# Nanobody mutations at the interface with a bacterial peptidase

Target, a bacterial peptidase: MILSFRSRGLKRLHVKGDPRGLNPQHVAKIELILDMLDHARAPEDMNLAKLDFHKLTGENPPRWSVHINGNWCITFAFDGEDVVAVDYEDYH

Starting nanobody (the binder), numbered sequentially along the chain: QVQLQESGGGLVQAGGSLRLSCTVSGRTSRLGNLGWFRQAAGKGREFVAAMNSYSGTTYHTDSVKGRFTISKDSAKNTMYLQMNSLKPEDTAVYYCAHAFYLPDTGEILYLPNWGQGTQVTVSS

Folding the sequences together gives this model.
Amino acid sequence: MILSFRSRGLKRLHVKGDPRGLNPQHVAKIELILDMLDHARAPEDMNLAKLDFHKLTGENPPRWSVHINGNWCITFAFDGEDVVAVDYEDYH
Amino acid sequence: QVQLQESGGGLVQAGGSLRLSCTVSGRTSRLGNLGWFRQAAGKGREFVAAMNSYSGTTYHTDSVKGRFTISKDSAKNTMYLQMNSLKPEDTAVYYCAHAFYLPDTGEILYLPNWGQGTQVTVSS
């Protein structure tokens, strides 16, 4: 279950269904990724085809990334079976 | 943390109908994106139908299209599979799971937190 967000835009979308502050072309895929995170039990559950799931180097505590579109990703950490510090990031 | 429970299976004559239920419980009571899968004896698990809980869009495998209808009752945290015009080939253990349609590729993905399953047996 998602317990916290770094991104106010993702929190607003997840809690209120309000997409303000997000790229409109990403909203549908972001909603799916957030729903997956809300039901995942471990980081490896997000290792699904076409998401480019991977662990971020140099992060303590560990964080993972999944791909939205272009350079944009959703990043997250786990606290037990829960998901925390969910963010919306532009990677190059 | 989240539990899925299937019910509504049984023995039915060919041409008959059944309605399966998948109830979501645990720490989150949100229904989420759910789907039905089935496994016949000696075969792999195959996709049957899924629903995007946000858009209401549904997806069905070709062999059940027009015969099976997926629906939800969010107040009861329950997804249903209405199975009409049943055939002996529909005989299987039916499972629900969190299932996700990827619009980029048309693939159905699923999380590995299966329910116990419910047996459907269709006699000729």

All structures and effects described here were computed, and none was measured experimentally.

## CDR3 and the neighbouring CDR1 loop

Step 1 introduced F100M in CDR3, where Phe100 lay against target Asp35 and Met36. Predicted binding was unchanged, and the mutation was not kept. Methionine contacted target Leu32 and Met36, apparently an even exchange of nonpolar packing.

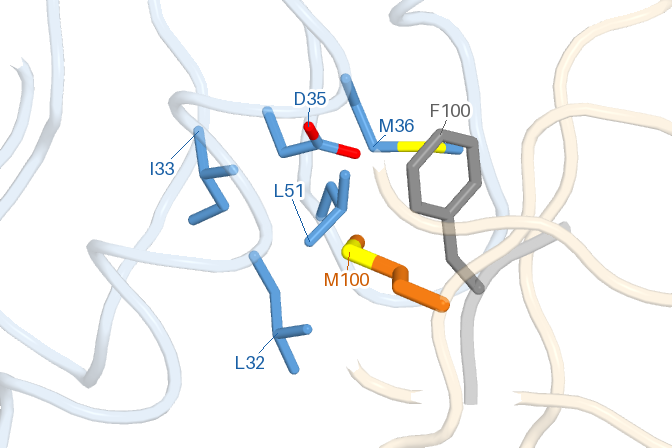
F100M beside target Leu32, Asp35 and Met36, with the old side chain gray, the new one orange and target residues blue. These views use one predicted model apiece and draw its polar contacts as dashes; the text follows the consensus of the predictions, so the two can differ.

Step 2 combined G32H and T105Q. Binder Gly32 grazed target Asp35 and His39, while Thr105 rested on target Lys50. Predicted affinity decreased sharply, and the pair was dropped. No reliable binding pose emerged; histidine may have crowded the interface, but the two effects could not be separated.

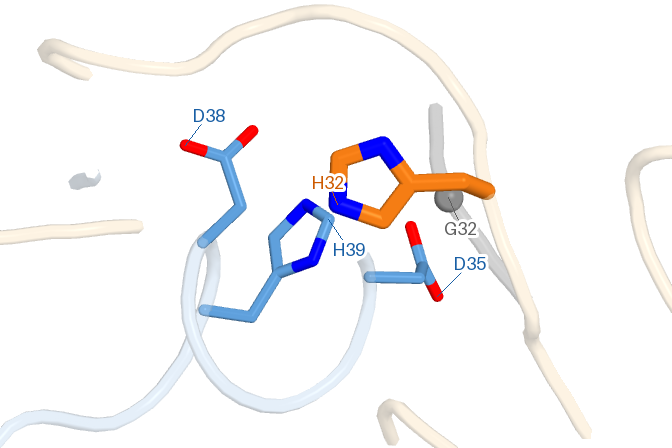
G32H near target Asp35, Asp38 and His39, with the variant superimposed on the earlier pose.

Step 3 made Y110F at a binder residue that only brushed target Leu48. The mutation was predicted to be neutral and was set aside. Phenylalanine was equally peripheral, suggesting that the hydroxyl contributed little.

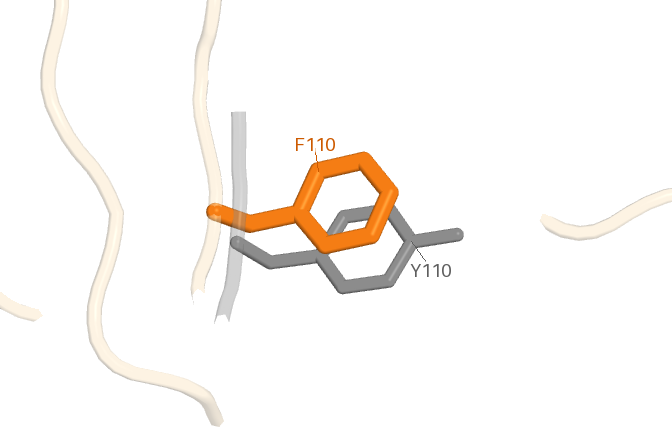
Y110F, with no target residue close enough to be drawn.

In step 4, T105S shortened the binder side chain resting on target Lys50. This was predicted to be harmless, though it was not retained. Serine made no lasting contact, so the threonine's packing was probably dispensable.

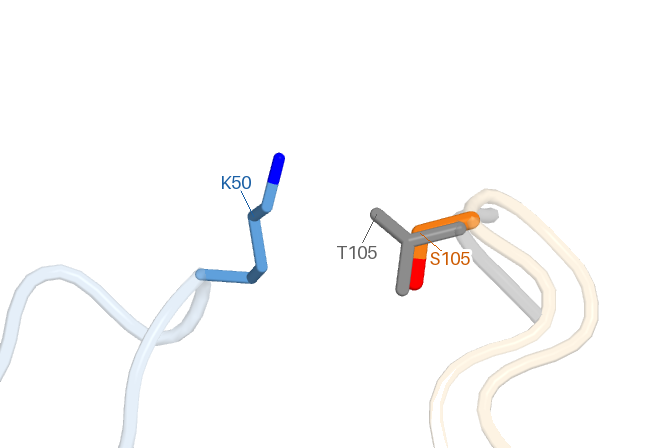
T105S beside target Lys50.

Step 5 paired D104E with L111G. Binder Asp104 formed a salt bridge with target Lys29, and Leu111 packed against target His39 and Asp45. The pair was predicted to be strongly deleterious and was discarded. The pose became too uncertain to assign contacts or single out either mutation.

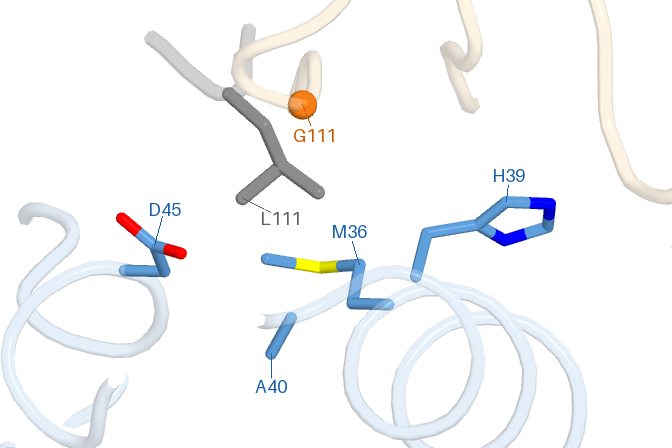
L111G near target Met36, His39 and Asp45.

## The Asp35 helix and the target's N-terminus

Step 6 brought together S29R and F100Y. Binder Ser29 had no persistent contact, and Phe100 lay on target Asp35 and Met36. Predicted affinity increased greatly, making this the best design so far. Arg29 packed against target Met1 and hydrogen-bonded to the Ile2 backbone. Tyr100 covered target Leu32, Asp35 and Met36, with hydrogen bonds to Asp35 and the Met36 backbone. Arginine's reach and tyrosine's hydroxyl could both have helped, although the binder's salt bridge to Lys29 was lost.

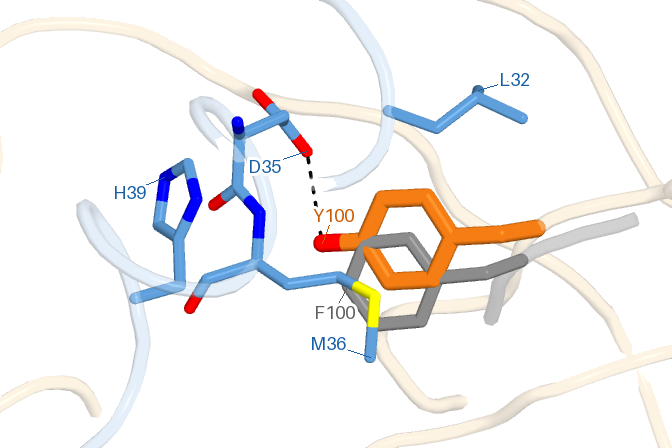
F100Y among target Leu32, Asp35, Met36 and His39.

Step 7 applied Y100G and L111G, removing the binder ring over target Leu32, Asp35 and Met36 and the leucine against target Met36, His39 and Asp45. Predicted binding stayed about level, and neither mutation was adopted. The glycines scarcely reached the target. Binder Asn33 and Tyr54 gained packing on target Leu32 and Glu31, respectively, but the contacts did not really explain this tolerance.

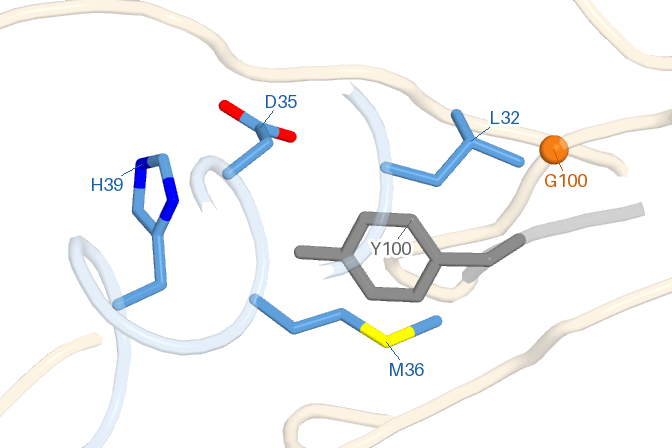
Y100G near target Leu32, Asp35, Met36 and His39.

Step 8 introduced R29S and N33S. Binder Arg29 engaged target Met1 and Ile2, and Asn33 made a backbone hydrogen bond to target Asp35. Predicted binding was reduced, so both original residues stayed. Ser33 kept that bond and added its own to Asp35, but Ser29 only skimmed Met1, and binder Tyr54 and Tyr100 lost their bonds to Asp35. Losing the arginine's reach was a plausible cause, though it was not isolated.

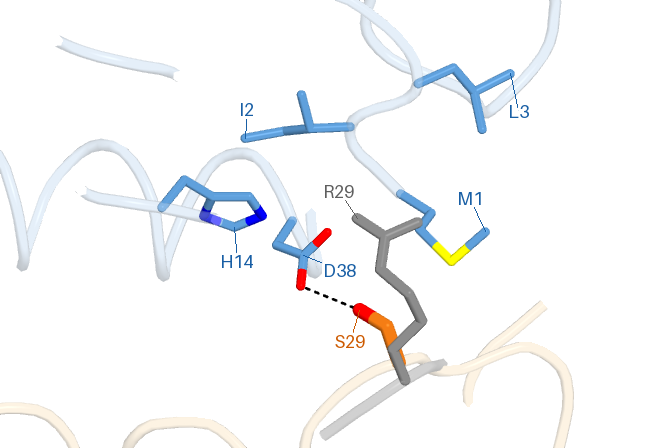
R29S near target Met1, Ile2, Leu3, His14 and Asp38.

Step 9 combined N52G and N113H. Binder Asn52 lightly touched target Leu32, while Asn113 packed on and hydrogen-bonded to target Arg41. No change in affinity was predicted, and the pair was left out. Gly52 lost contact, and His113 stayed against Arg41 while bonding to target Asp45 instead, perhaps an equivalent polar interaction.

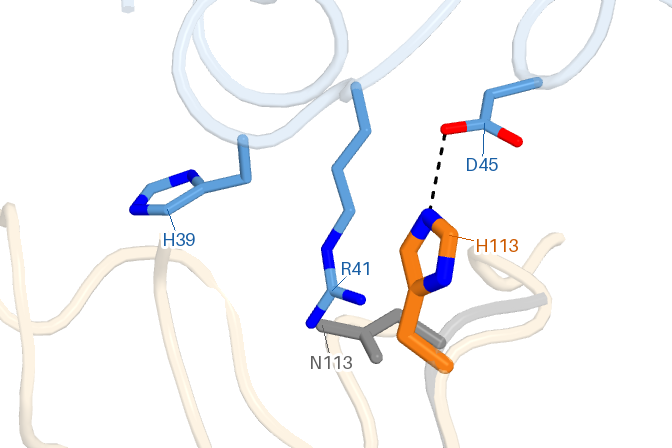
N113H beside target His39, Arg41 and Asp45.

Step 10 made L31T and N33G in CDR1, where Leu31 grazed target His39 and the Asn33 backbone bonded to target Asp35. The mutations were predicted to be neutral together and were not carried forward. Thr31 remained marginal, and Gly33 preserved the bond, as expected for an interaction that needs no side chain.

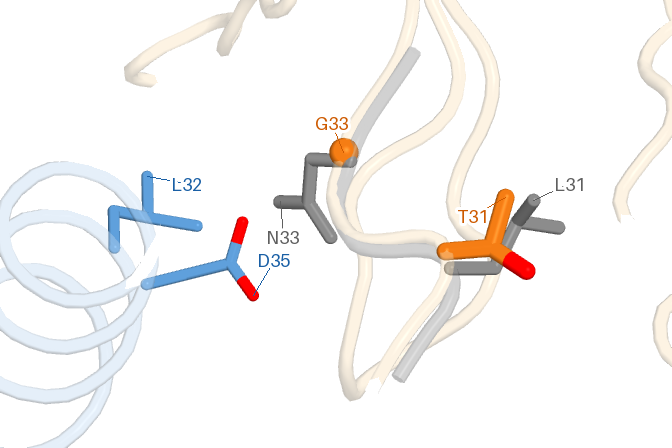
N33G and L31T, with target Leu32 and Asp35.

In step 11, Y100M replaced the binder tyrosine that covered target Leu32, Asp35 and Met36 and bonded to the latter two. Predicted affinity fell steeply, and tyrosine was retained. Methionine packed on target Leu32, Met36 and Leu51 without those hydrogen bonds, and binder Tyr54 also lost its hold on Asp35. The missing polar contacts may have mattered, but could not be the whole explanation, since glycine had been tolerated here alongside L111G.

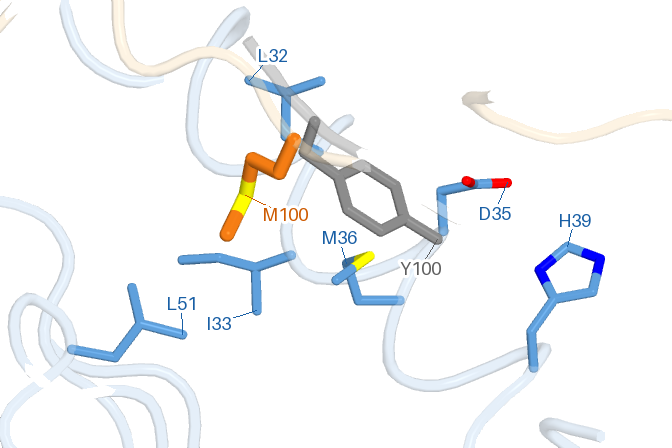
Y100M among target Leu32, Asp35, Met36, His39 and Leu51.

## The surface around target His39 and Asp45

Step 12 replaced CDR3 prolines through P103E and P112G. Pro103 had no stable target contact, whereas Pro112 sat against target Asp45. The pair was expected to reduce affinity and was dropped. Neither new residue held a contact, and binder Asn113 lost its bond to target Arg41. A more flexible loop may have contributed, since proline restrains the backbone.

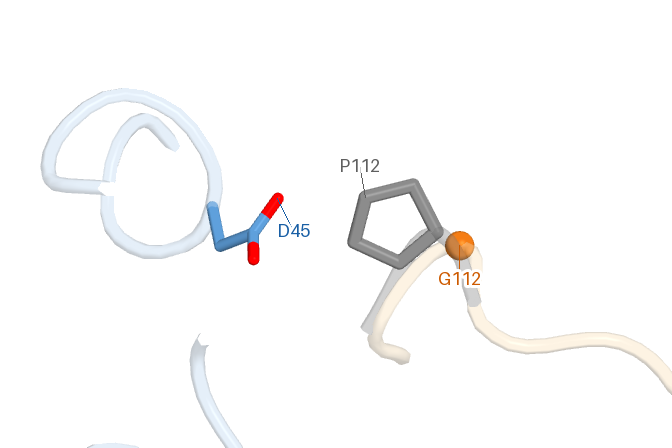
P112G beside target Asp45.

Step 13 paired G32L with Y100L. Binder Gly32 lay close to target Asp35 and His39, and Tyr100 spanned target Leu32, Asp35 and Met36. The combination was predicted to be very harmful and was rejected. The pose shifted: Leu100 moved onto target Ala28 and Lys29, binder Leu32 only grazed Asp35, and binder Arg27 lost its salt bridge to target Asp82. Bulk at binder position 32 could have driven the shift, although Y100L might also have contributed.

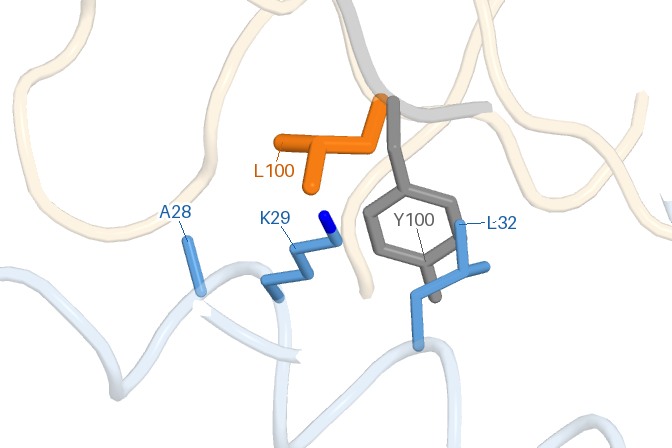
Y100L near target Ala28, Lys29 and Leu32, with the old binder superimposed on the new pose.

Step 14 made G32R alone, at the same binder glycine beside target Asp35 and His39. Predicted binding was greatly reduced, and glycine stayed. Despite its complementary charge, arginine scarcely contacted Asp35, and binder Asn33 and Tyr54 lost their hydrogen bonds to that residue. Together with the histidine and leucine variants, this suggested that the site lacked room for a large side chain or needed glycine's backbone freedom.

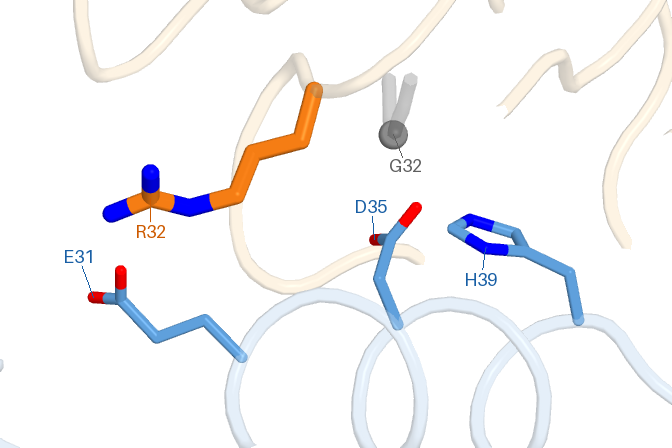
G32R near target Glu31, Asp35 and His39.

Step 15 introduced L31P at the binder leucine that brushed target His39. The mutation was predicted to be beneficial, and the variant became the best design so far. Proline touched His39 just as lightly, while binder Tyr54 gained packing on target Glu31. The contacts explained little; proline may have steadied CDR1 in a suitable shape.

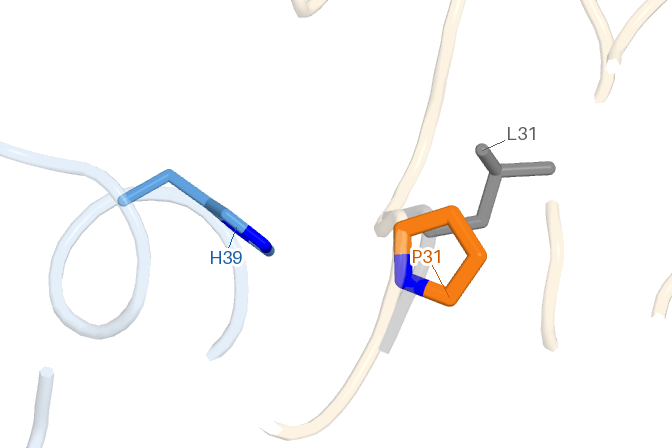
L31P beside target His39.

Step 16 combined Y54H and Y101R. Binder Tyr54 lay on target Glu31, and Tyr101 lightly touched target Leu32. Predicted affinity increased, and both mutations were kept. His54 had no persistent contact and Arg101 remained peripheral. However, the binder's Pro31 backbone now bonded to target His39, and its Leu102 and Pro103 packed on target Lys50 and Ala28, respectively. The gain was therefore probably indirect and could not be assigned to either mutation.

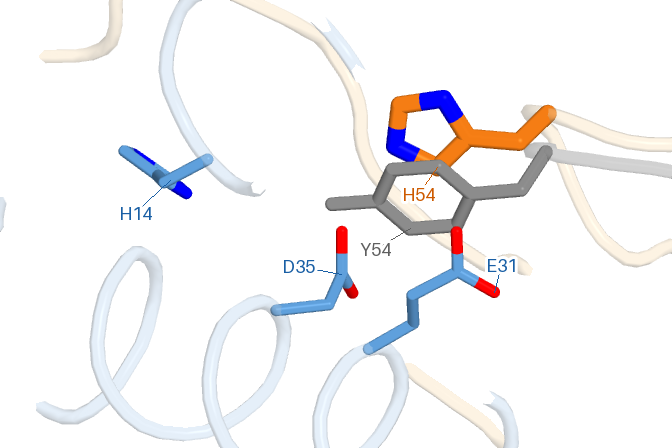
Y54H near target His14, Glu31 and Asp35.

## The complex as a whole

The best design overall carried S29R, L31P, Y54H, F100Y and Y101R. Its modelled interface was confident, and its predicted binding was far better than at the start.

Final sequence: QVQLQESGGGLVQAGGSLRLSCTVSGRTRRPGNLGWFRQAAGKGREFVAAMNSHSGTTYHTDSVKGRFTISKDSAKNTMYLQMNSLKPEDTAVYYCAHAYRLPDTGEILYLPNWGQGTQVTVSS

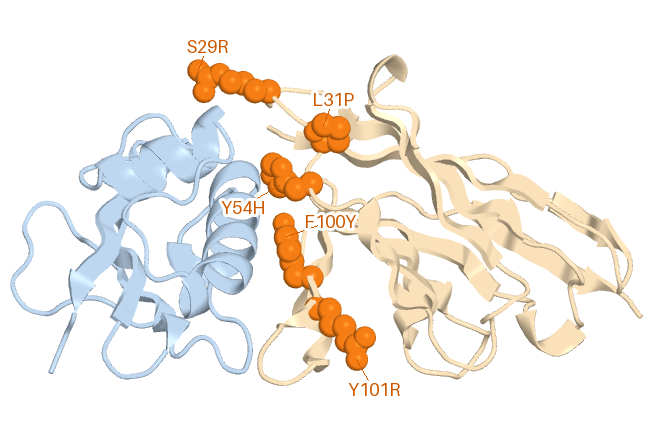
The whole final complex, with the target pale blue, the binder pale orange and side chains that differ from the start as orange spheres.

The predictions favored a binder centred on the target helix bearing Leu32, Asp35, Met36 and His39. Tyrosine at binder position 100 supplied both packing and hydrogen bonding there. In CDR1, they favored a long arginine at 29 reaching target Met1, proline at 31 and glycine at 32, while position 33 bonded to Asp35 through its backbone and accepted small residues. His54 and Arg101 were favored only as a pair.

Around this centre, binder Leu109 and Leu111 provided nonpolar packing on target Leu48, Leu51 and Met36. Binder Arg27 and Asp104 formed salt bridges with target Asp82 and Lys29, respectively, although their individual value was not established. Conservative mutations at binder positions 105 and 110 were tolerated. The predictions argued against large side chains at 32, methionine in place of Tyr100, and the joint replacement of Pro103 and Pro112.